The target is a CHRD domain-containing protein from Alteromonadaceae.

Target sequence: MRKHYLLLLSALLTTPLVINQAMAHGNTEPVHGGVVKIVGEYSFEMKAQGKEVSVWVFYDGEPLNASDLQLRLKVKGKGRKEVVTIPAREANEFTGPLDLAGIEQVLAMLTLEDGVSKIVGKYKL

Starting minibinder: GKVRKMSFEELREKYGDELRDIFEMDDDADAEAAEKMVEIMREDPEAYFELIQKDPNVPKYTFSDDDGNIVKFYVDNGGKIFVFVVEQ

Modelled complex:
Amino acid sequence: MRKHYLLLLSALLTTPLVINQAMAHGNTEPVHGGVVKIVGEYSFEMKAQGKEVSVWVFYDGEPLNASDLQLRLKVKGKGRKEVVTIPAREANEFTGPLDLAGIEQVLAMLTLEDGVSKIVGKYKL
Amino acid sequence: GKVRKMSFEELREKYGDELRDIFEMDDDADAEAAEKMVEIMREDPEAYFELIQKDPNVPKYTFSDDDGNIVKFYVDNGGKIFVFVVEQ
């Protein structure tokens, strides 16, 4: 009758440790082929395609809900200096028209759902 | 990272350009609050910092610098005291 317990005990001794690569790369690796900036537990991934910019936002590697948030970008370079609100598109993505040609710096400001907490990432292009 | 407090003088000297950029892009900040942040009010920042940090109506800013340090600060609108925190 006790043979089942012996088999269970031997199975426990062979469990390997899983490489936790996700913990090491959860907030630093691009998911969409953009550039990642980490600000504490928050991160931004920004990708420019033509005259459009996309930004994906994360908390501790998990996608946030862009529809509850606001994103503003400040762009600077070659005599340009402007602030643009980028609309939420879907899931954790903000996407809107913005031409980054000649731009040397982008600040991304994410306003959280409380309306007062601001997370700011800085990109040097 | 280490966590430490930073005086407003140190914050302004080290991050003045970032602060200016942040306030220029934030509709919730006003010109008087932005100007006071660069001039420094130093009454009893520790006591007011603890109160302001927990106030849900006070704007709270978090950014990273070029070296990857995390900087948090709080700005009081309407001429109230600025309170600053640096996290690394």

None of these binders was made or tested, so all structures and binding effects are computed predictions.

What do Asp28Gly, Ile40Glu and Pro59Leu do to the starting binder?

Result: The modelled interaction gets stronger, and this design becomes the parent for further mutations. In strand 2, Leu59 packs against target Val116, which proline only grazed. That hydrophobic contact may outweigh losing loop residue Asp28's salt bridge to target Lys118. Loop position 40 makes no lasting contact either way.

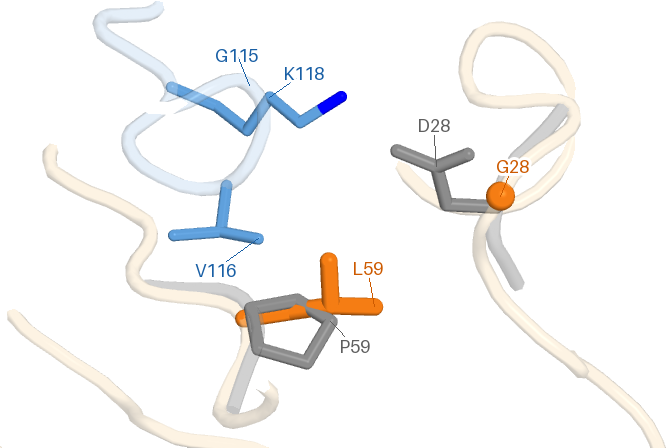
Pro59Leu and Asp28Gly near target Gly115, Val116 and Lys118, with old side chains gray, new ones orange and target residues blue. Here and below, any dashes link polar atoms that lie close in one sampled model; the text counts only contacts that most of the models share.

How does the parent respond to Ile22Leu, Phe63Lys and Ile70Leu?

Result: Predicted affinity is lower, so the parent stays. In strand 2, Phe63 rests on target Val120, whereas lysine hardly reaches it, plausibly leaving a hydrophobic patch uncovered. Both leucines preserve the earlier packing, and Leu22 adds target Met109.

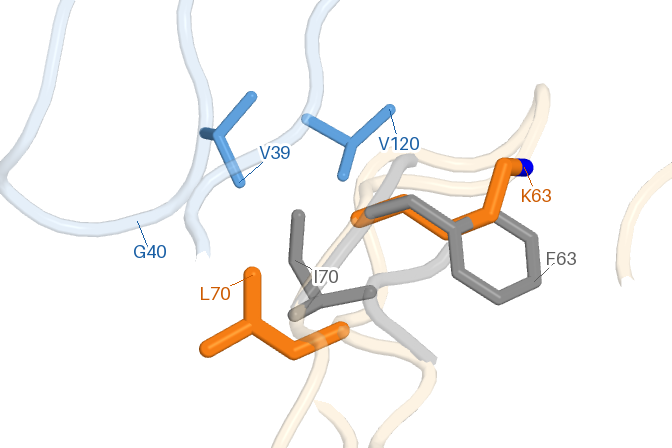
Ile70Leu and Phe63Lys beside target Val39, Gly40 and Val120.

What about Asp21Ile with Asp26Arg?

Result: The pair is predicted to be severely damaging and is dropped. In the parent, helix 1's Asp21 forms salt bridges with target Lys74 and Lys76, and loop residue Asp26 with target Lys118. The variant cannot be placed reliably, but removing acids and adding a positive charge probably suits these lysines poorly.

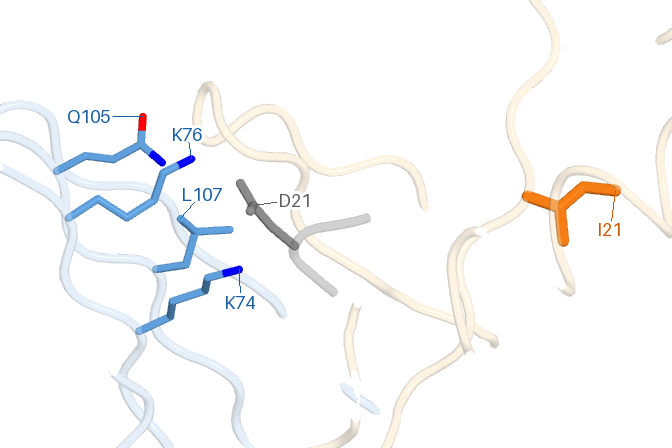
Asp21Ile overlaid on the parent's pose, with target Lys74, Lys76, Gln105 and Leu107.

What happens with Asp21Glu and Ser64Asn?

Result: They are predicted to diminish binding, and neither is kept. Glu21 retains the salt bridges and adds a backbone hydrogen bond with target Lys74, but stops packing against target Lys74 and Leu107, suggesting that fit matters alongside charge. Asn64 gains a hydrogen bond to the backbone of target Ile38, while binder Glu18 loses its bridge to target Lys122.

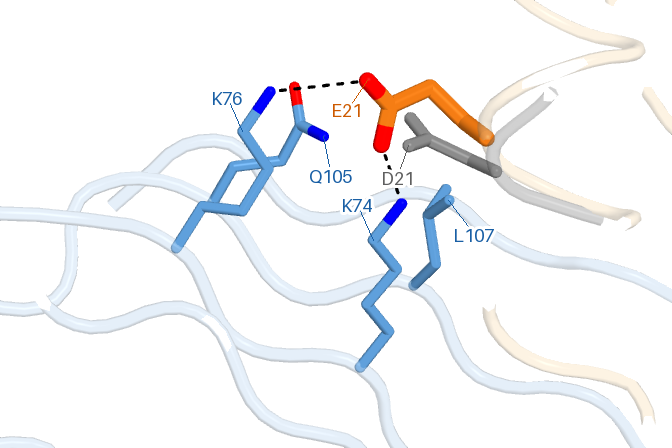
Asp21Glu among target Lys74, Lys76, Gln105 and Leu107.

How do Asp17Glu, Ser64Val and Lys80Arg fare?

Result: Predicted affinity is higher, and all three carry forward. In helix 1, the longer Glu17 reaches target Lys76 to form a salt bridge. In strand 2, Val64 packs against target Val39, which serine only brushed. Either gain could contribute, despite some packing lost at binder Asp21 and Ile70. Position 80, in strand 4, stays off the interface.

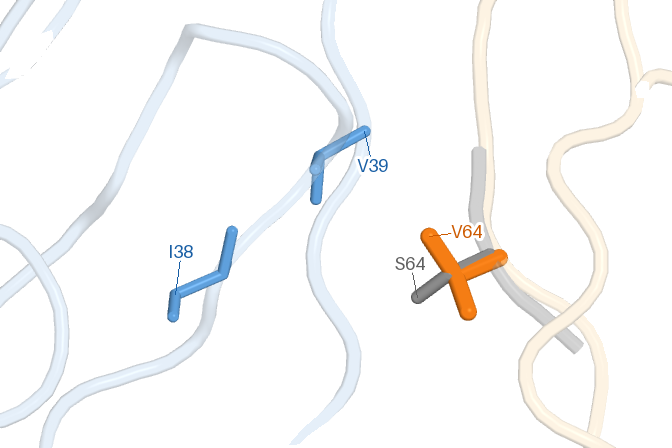
Ser64Val next to target Ile38 and Val39.

What follows from Glu24Lys, Pro56Ile and Phe63Ile?

Result: The modelled interaction gets much weaker, and the parent stands. Reversing the charge at helix position 24 removes a salt bridge to target Lys74 and may introduce repulsion. Loop position 56 loses a glancing contact with target Val116, while Ile63 still meets target Val120. Their separate effects are unresolved.

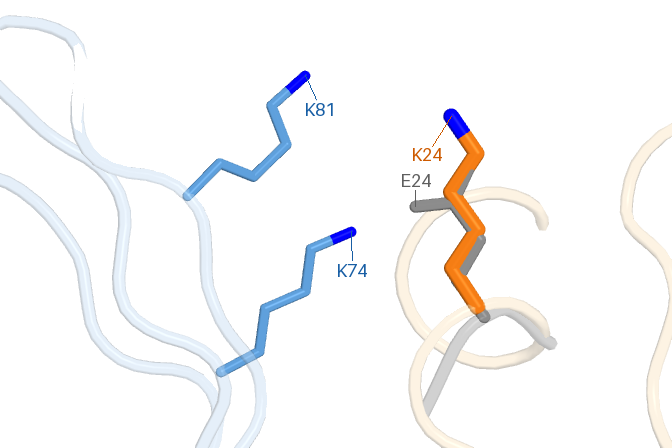
Glu24Lys with target Lys74 and Lys81.

Does Met41Gln alone change anything?

Result: It is predicted to be beneficial and joins the parent. Neither side chain at this loop position holds a target contact. Elsewhere, binder Asp66 gains a salt bridge to target Lys122, but the contacts offer no direct explanation.

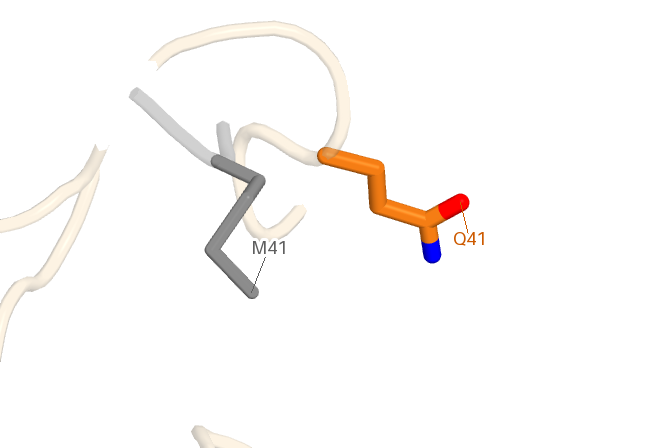
Met41Gln, with the old binder overlaid on the new pose and no target residue close enough to draw.

And Glu9Asp on its own?

Result: Shortening this helix 1 acid is predicted to be neutral, and it is not adopted. Neither version engages the target. The bridge from binder Asp66 to target Lys122 disappears, suggesting that it counts for little.

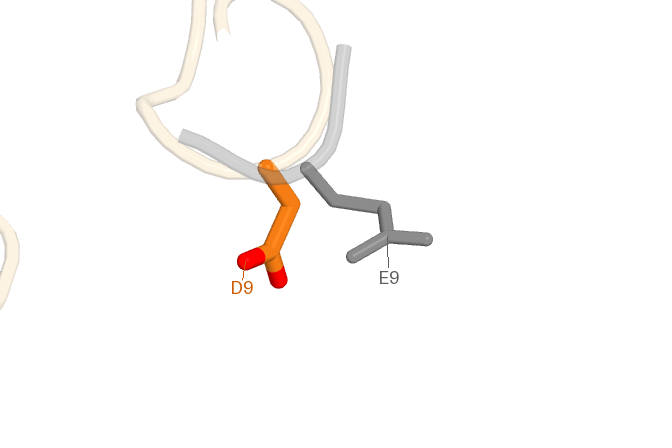
Glu9Asp, with no target residue close enough to draw.

What comes of pairing Ile22Thr with Lys60Asp?

Result: Predicted affinity is far lower, so both are discarded. Helix residue Ile22 packs against target Val120, which the smaller, polar threonine only skims. Asp60 keeps strand 2's backbone hydrogen bonds to target Val116 and Lys118. Lost hydrophobic packing is a likely cause, though the charge reversal could also matter.

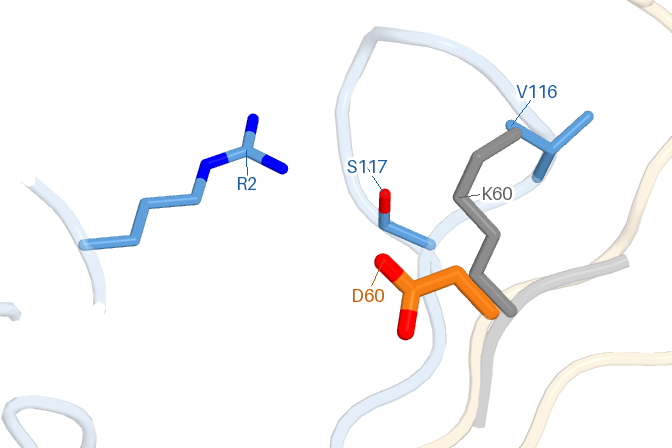
Lys60Asp near target Arg2, Val116 and Ser117, with the old binder overlaid on the new pose.

How about Ile22Ala, Asp27Glu and Tyr61Met?

Result: This set is predicted to be strongly deleterious and is left behind. Ala22 loses the packing against target Val120, again suggesting a need for bulk. Loop residue Glu27 fails to keep aspartate's salt bridge to target Arg72, while Met61 lies against target Lys118 as tyrosine did.

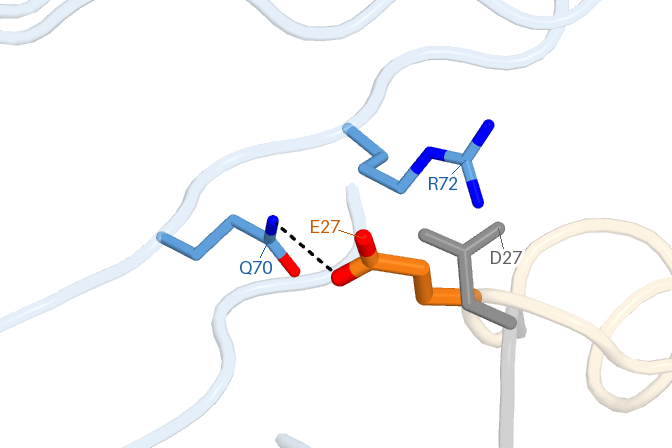
Asp27Glu beside target Gln70 and Arg72.

Where do Glu17Lys, Ile22Phe and Phe63His lead?

Result: They are predicted to diminish binding sharply, and none is retained. With no trustworthy model of the complex, only the parent offers clues. Lys17 would put a positive charge near target Lys76, and the other mutations alter side chains that cover target Val120.

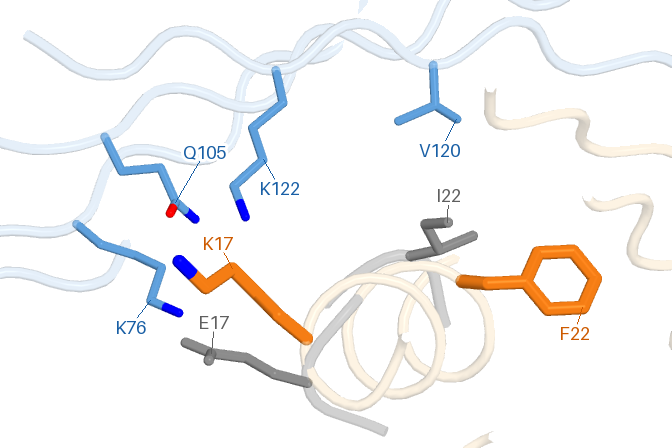
Ile22Phe and Glu17Lys overlaid on the parent's pose, with target Lys76, Gln105, Val120 and Lys122.

What is the effect of Asp21Glu, Ile22Leu and Asp66Tyr?

Result: The modelled interaction gets weaker, leaving the parent unchanged. Glu21 bridges to target Lys76 but gives up target Lys74 and Leu107. In a loop, uncharged Tyr66 cannot replace aspartate's salt bridges to target Lys122 and Lys124. Leu22 adds packing against target Met109, apparently too little to compensate.

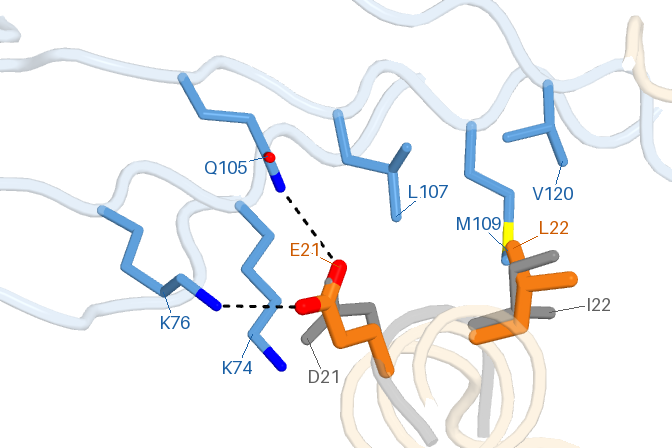
Asp21Glu and Ile22Leu with target Lys74, Lys76, Leu107, Met109 and Val120.

What does Asp21Pro do by itself?

Result: It is predicted to be deleterious, so Asp21 stays. Proline preserves the packing against target Lys74 and Leu107 but loses the salt bridges to target Lys74 and Lys76. Packing alone seems insufficient here, although proline may also strain the helix.

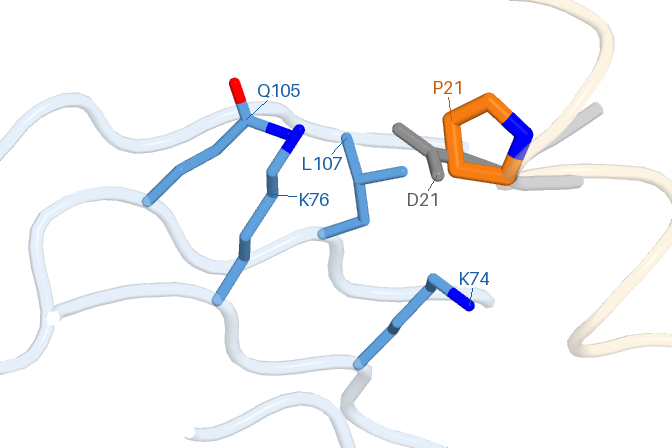
Asp21Pro among target Lys74, Lys76, Gln105 and Leu107.

How does strand 2 take Thr62Glu?

Result: The mutation is predicted to be tolerated, with no clear gain, and Thr62 remains. Glutamate adds packing against target Val39 and Ile119 and keeps the backbone hydrogen bonds to target Lys118 and Val120. This position probably contributes mainly through its backbone.

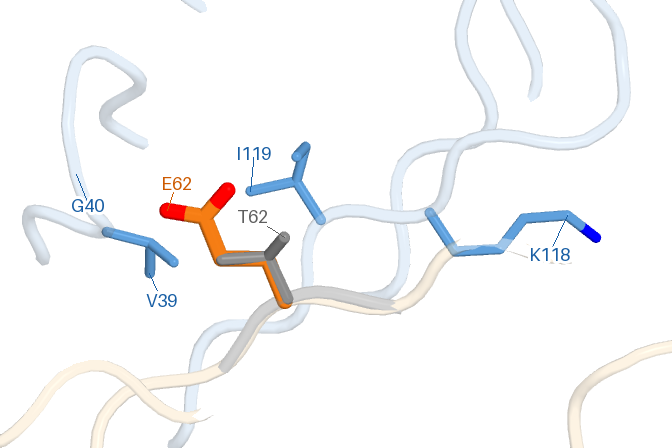
Thr62Glu with target Val39, Gly40, Lys118 and Ile119.

What happens when Val3Leu accompanies Asp27Gly?

Result: Together they are predicted to boost binding, giving a new parent. Gly27 gives up the salt bridge to target Arg72, position 3 in strand 1 stays off the interface, and binder Tyr61 gains packing against target Met109. Glycine may let the loop settle, but the cause is unclear.

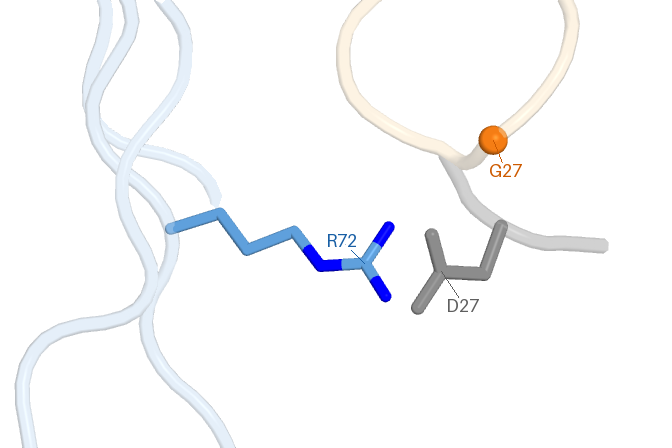
Asp27Gly beside target Arg72.

Do Met6Leu and Arg12Glu make a difference?

Result: Predicted affinity is lower, and both are dropped. Neither loop position 6 nor helix position 12 holds a target contact before or after. Binder Glu17 even recovers its intermittent bridge to target Lys76, so the contacts do not explain the decline.

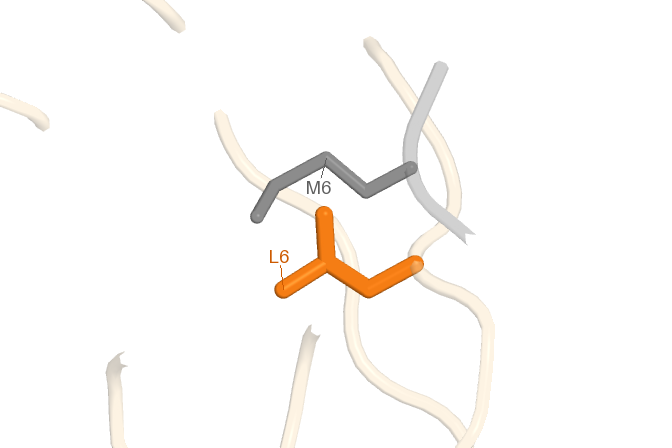
Met6Leu, with the old binder overlaid on the new pose and no target residue in drawing range.

What do Glu43Ser and Val85Ile bring?

Result: The pair is predicted to be advantageous and is kept. These positions, in a loop and strand 4, lie outside the interface. Binder Ile22 gains packing against target Met109 and Glu17 bridges to target Lys76, so the effect may be indirect.

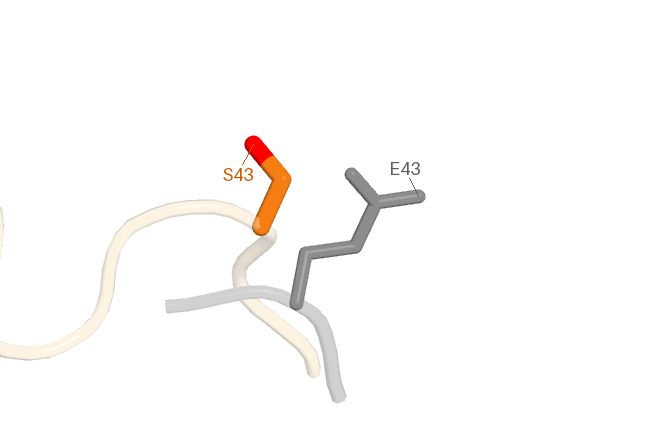
Glu43Ser, with no target residue near enough to show.

How do Leu11Val and Glu35Lys play out?

Result: The modelled interaction gets weaker, and the parent is retained. Neither position, in helices 1 and 2, engages the target. However, binder Met25 loses packing against target Ala108, as does Asp26 against target Lys118, perhaps through a small shift in the fold.

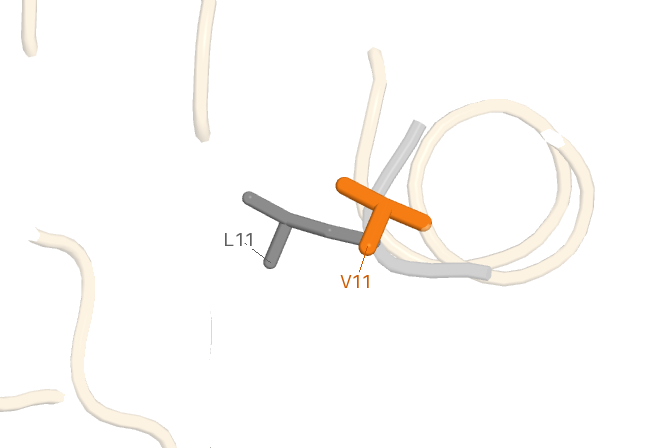
Leu11Val, with no target residue in drawing range.

The best design carries Val3Leu, Asp17Glu, Asp27Gly, Asp28Gly, Ile40Glu, Met41Gln, Glu43Ser, Pro59Leu, Ser64Val, Lys80Arg and Val85Ile. Its predicted affinity is far higher than the starting binder's, and its interface is modelled with confidence.

Final sequence: GKLRKMSFEELREKYGEELRDIFEMDGGADAEAAEKMVEEQRSDPEAYFELIQKDPNVLKYTFVDDDGNIVKFYVDNGGRIFVFIVEQ

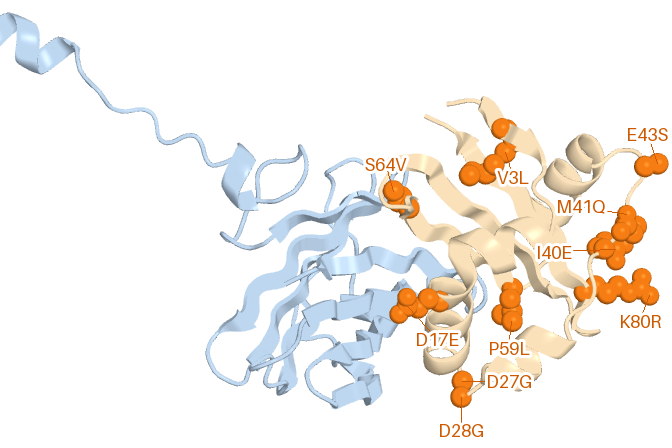
The final complex, with the target pale blue, the binder pale orange and side chains that differ from the start as orange spheres.

For this target, the predictions favor a hydrophobic center bordered by acids. Binder Glu17, Glu18, Asp21 and Glu24 on helix 1, with Asp26 and Asp66 in loops, pair with the target's lysines. Aspartate looks best at position 21, where it combines charge with packing. In the center, binder Ile22 and Phe63 cover target Val120, and Met25, never mutated, lies across a patch that includes target Val83, Leu107 and Met109.

The predictions also favor a strand whose backbone, at binder positions 60 and 62, pairs with target Val116, Lys118 and Val120. Hydrophobic Leu59 and Val64 flank that pairing, and glycine is accommodated at loop positions 27 and 28, though each arrived alongside other mutations.

They argue against putting positive charges opposite the target's lysines or replacing binder Asp21. Every design that alters Ile22 or Phe63 also fares worse, although none isolates those mutations. Positions outside the interface deserve care too, since they move predicted affinity in both directions.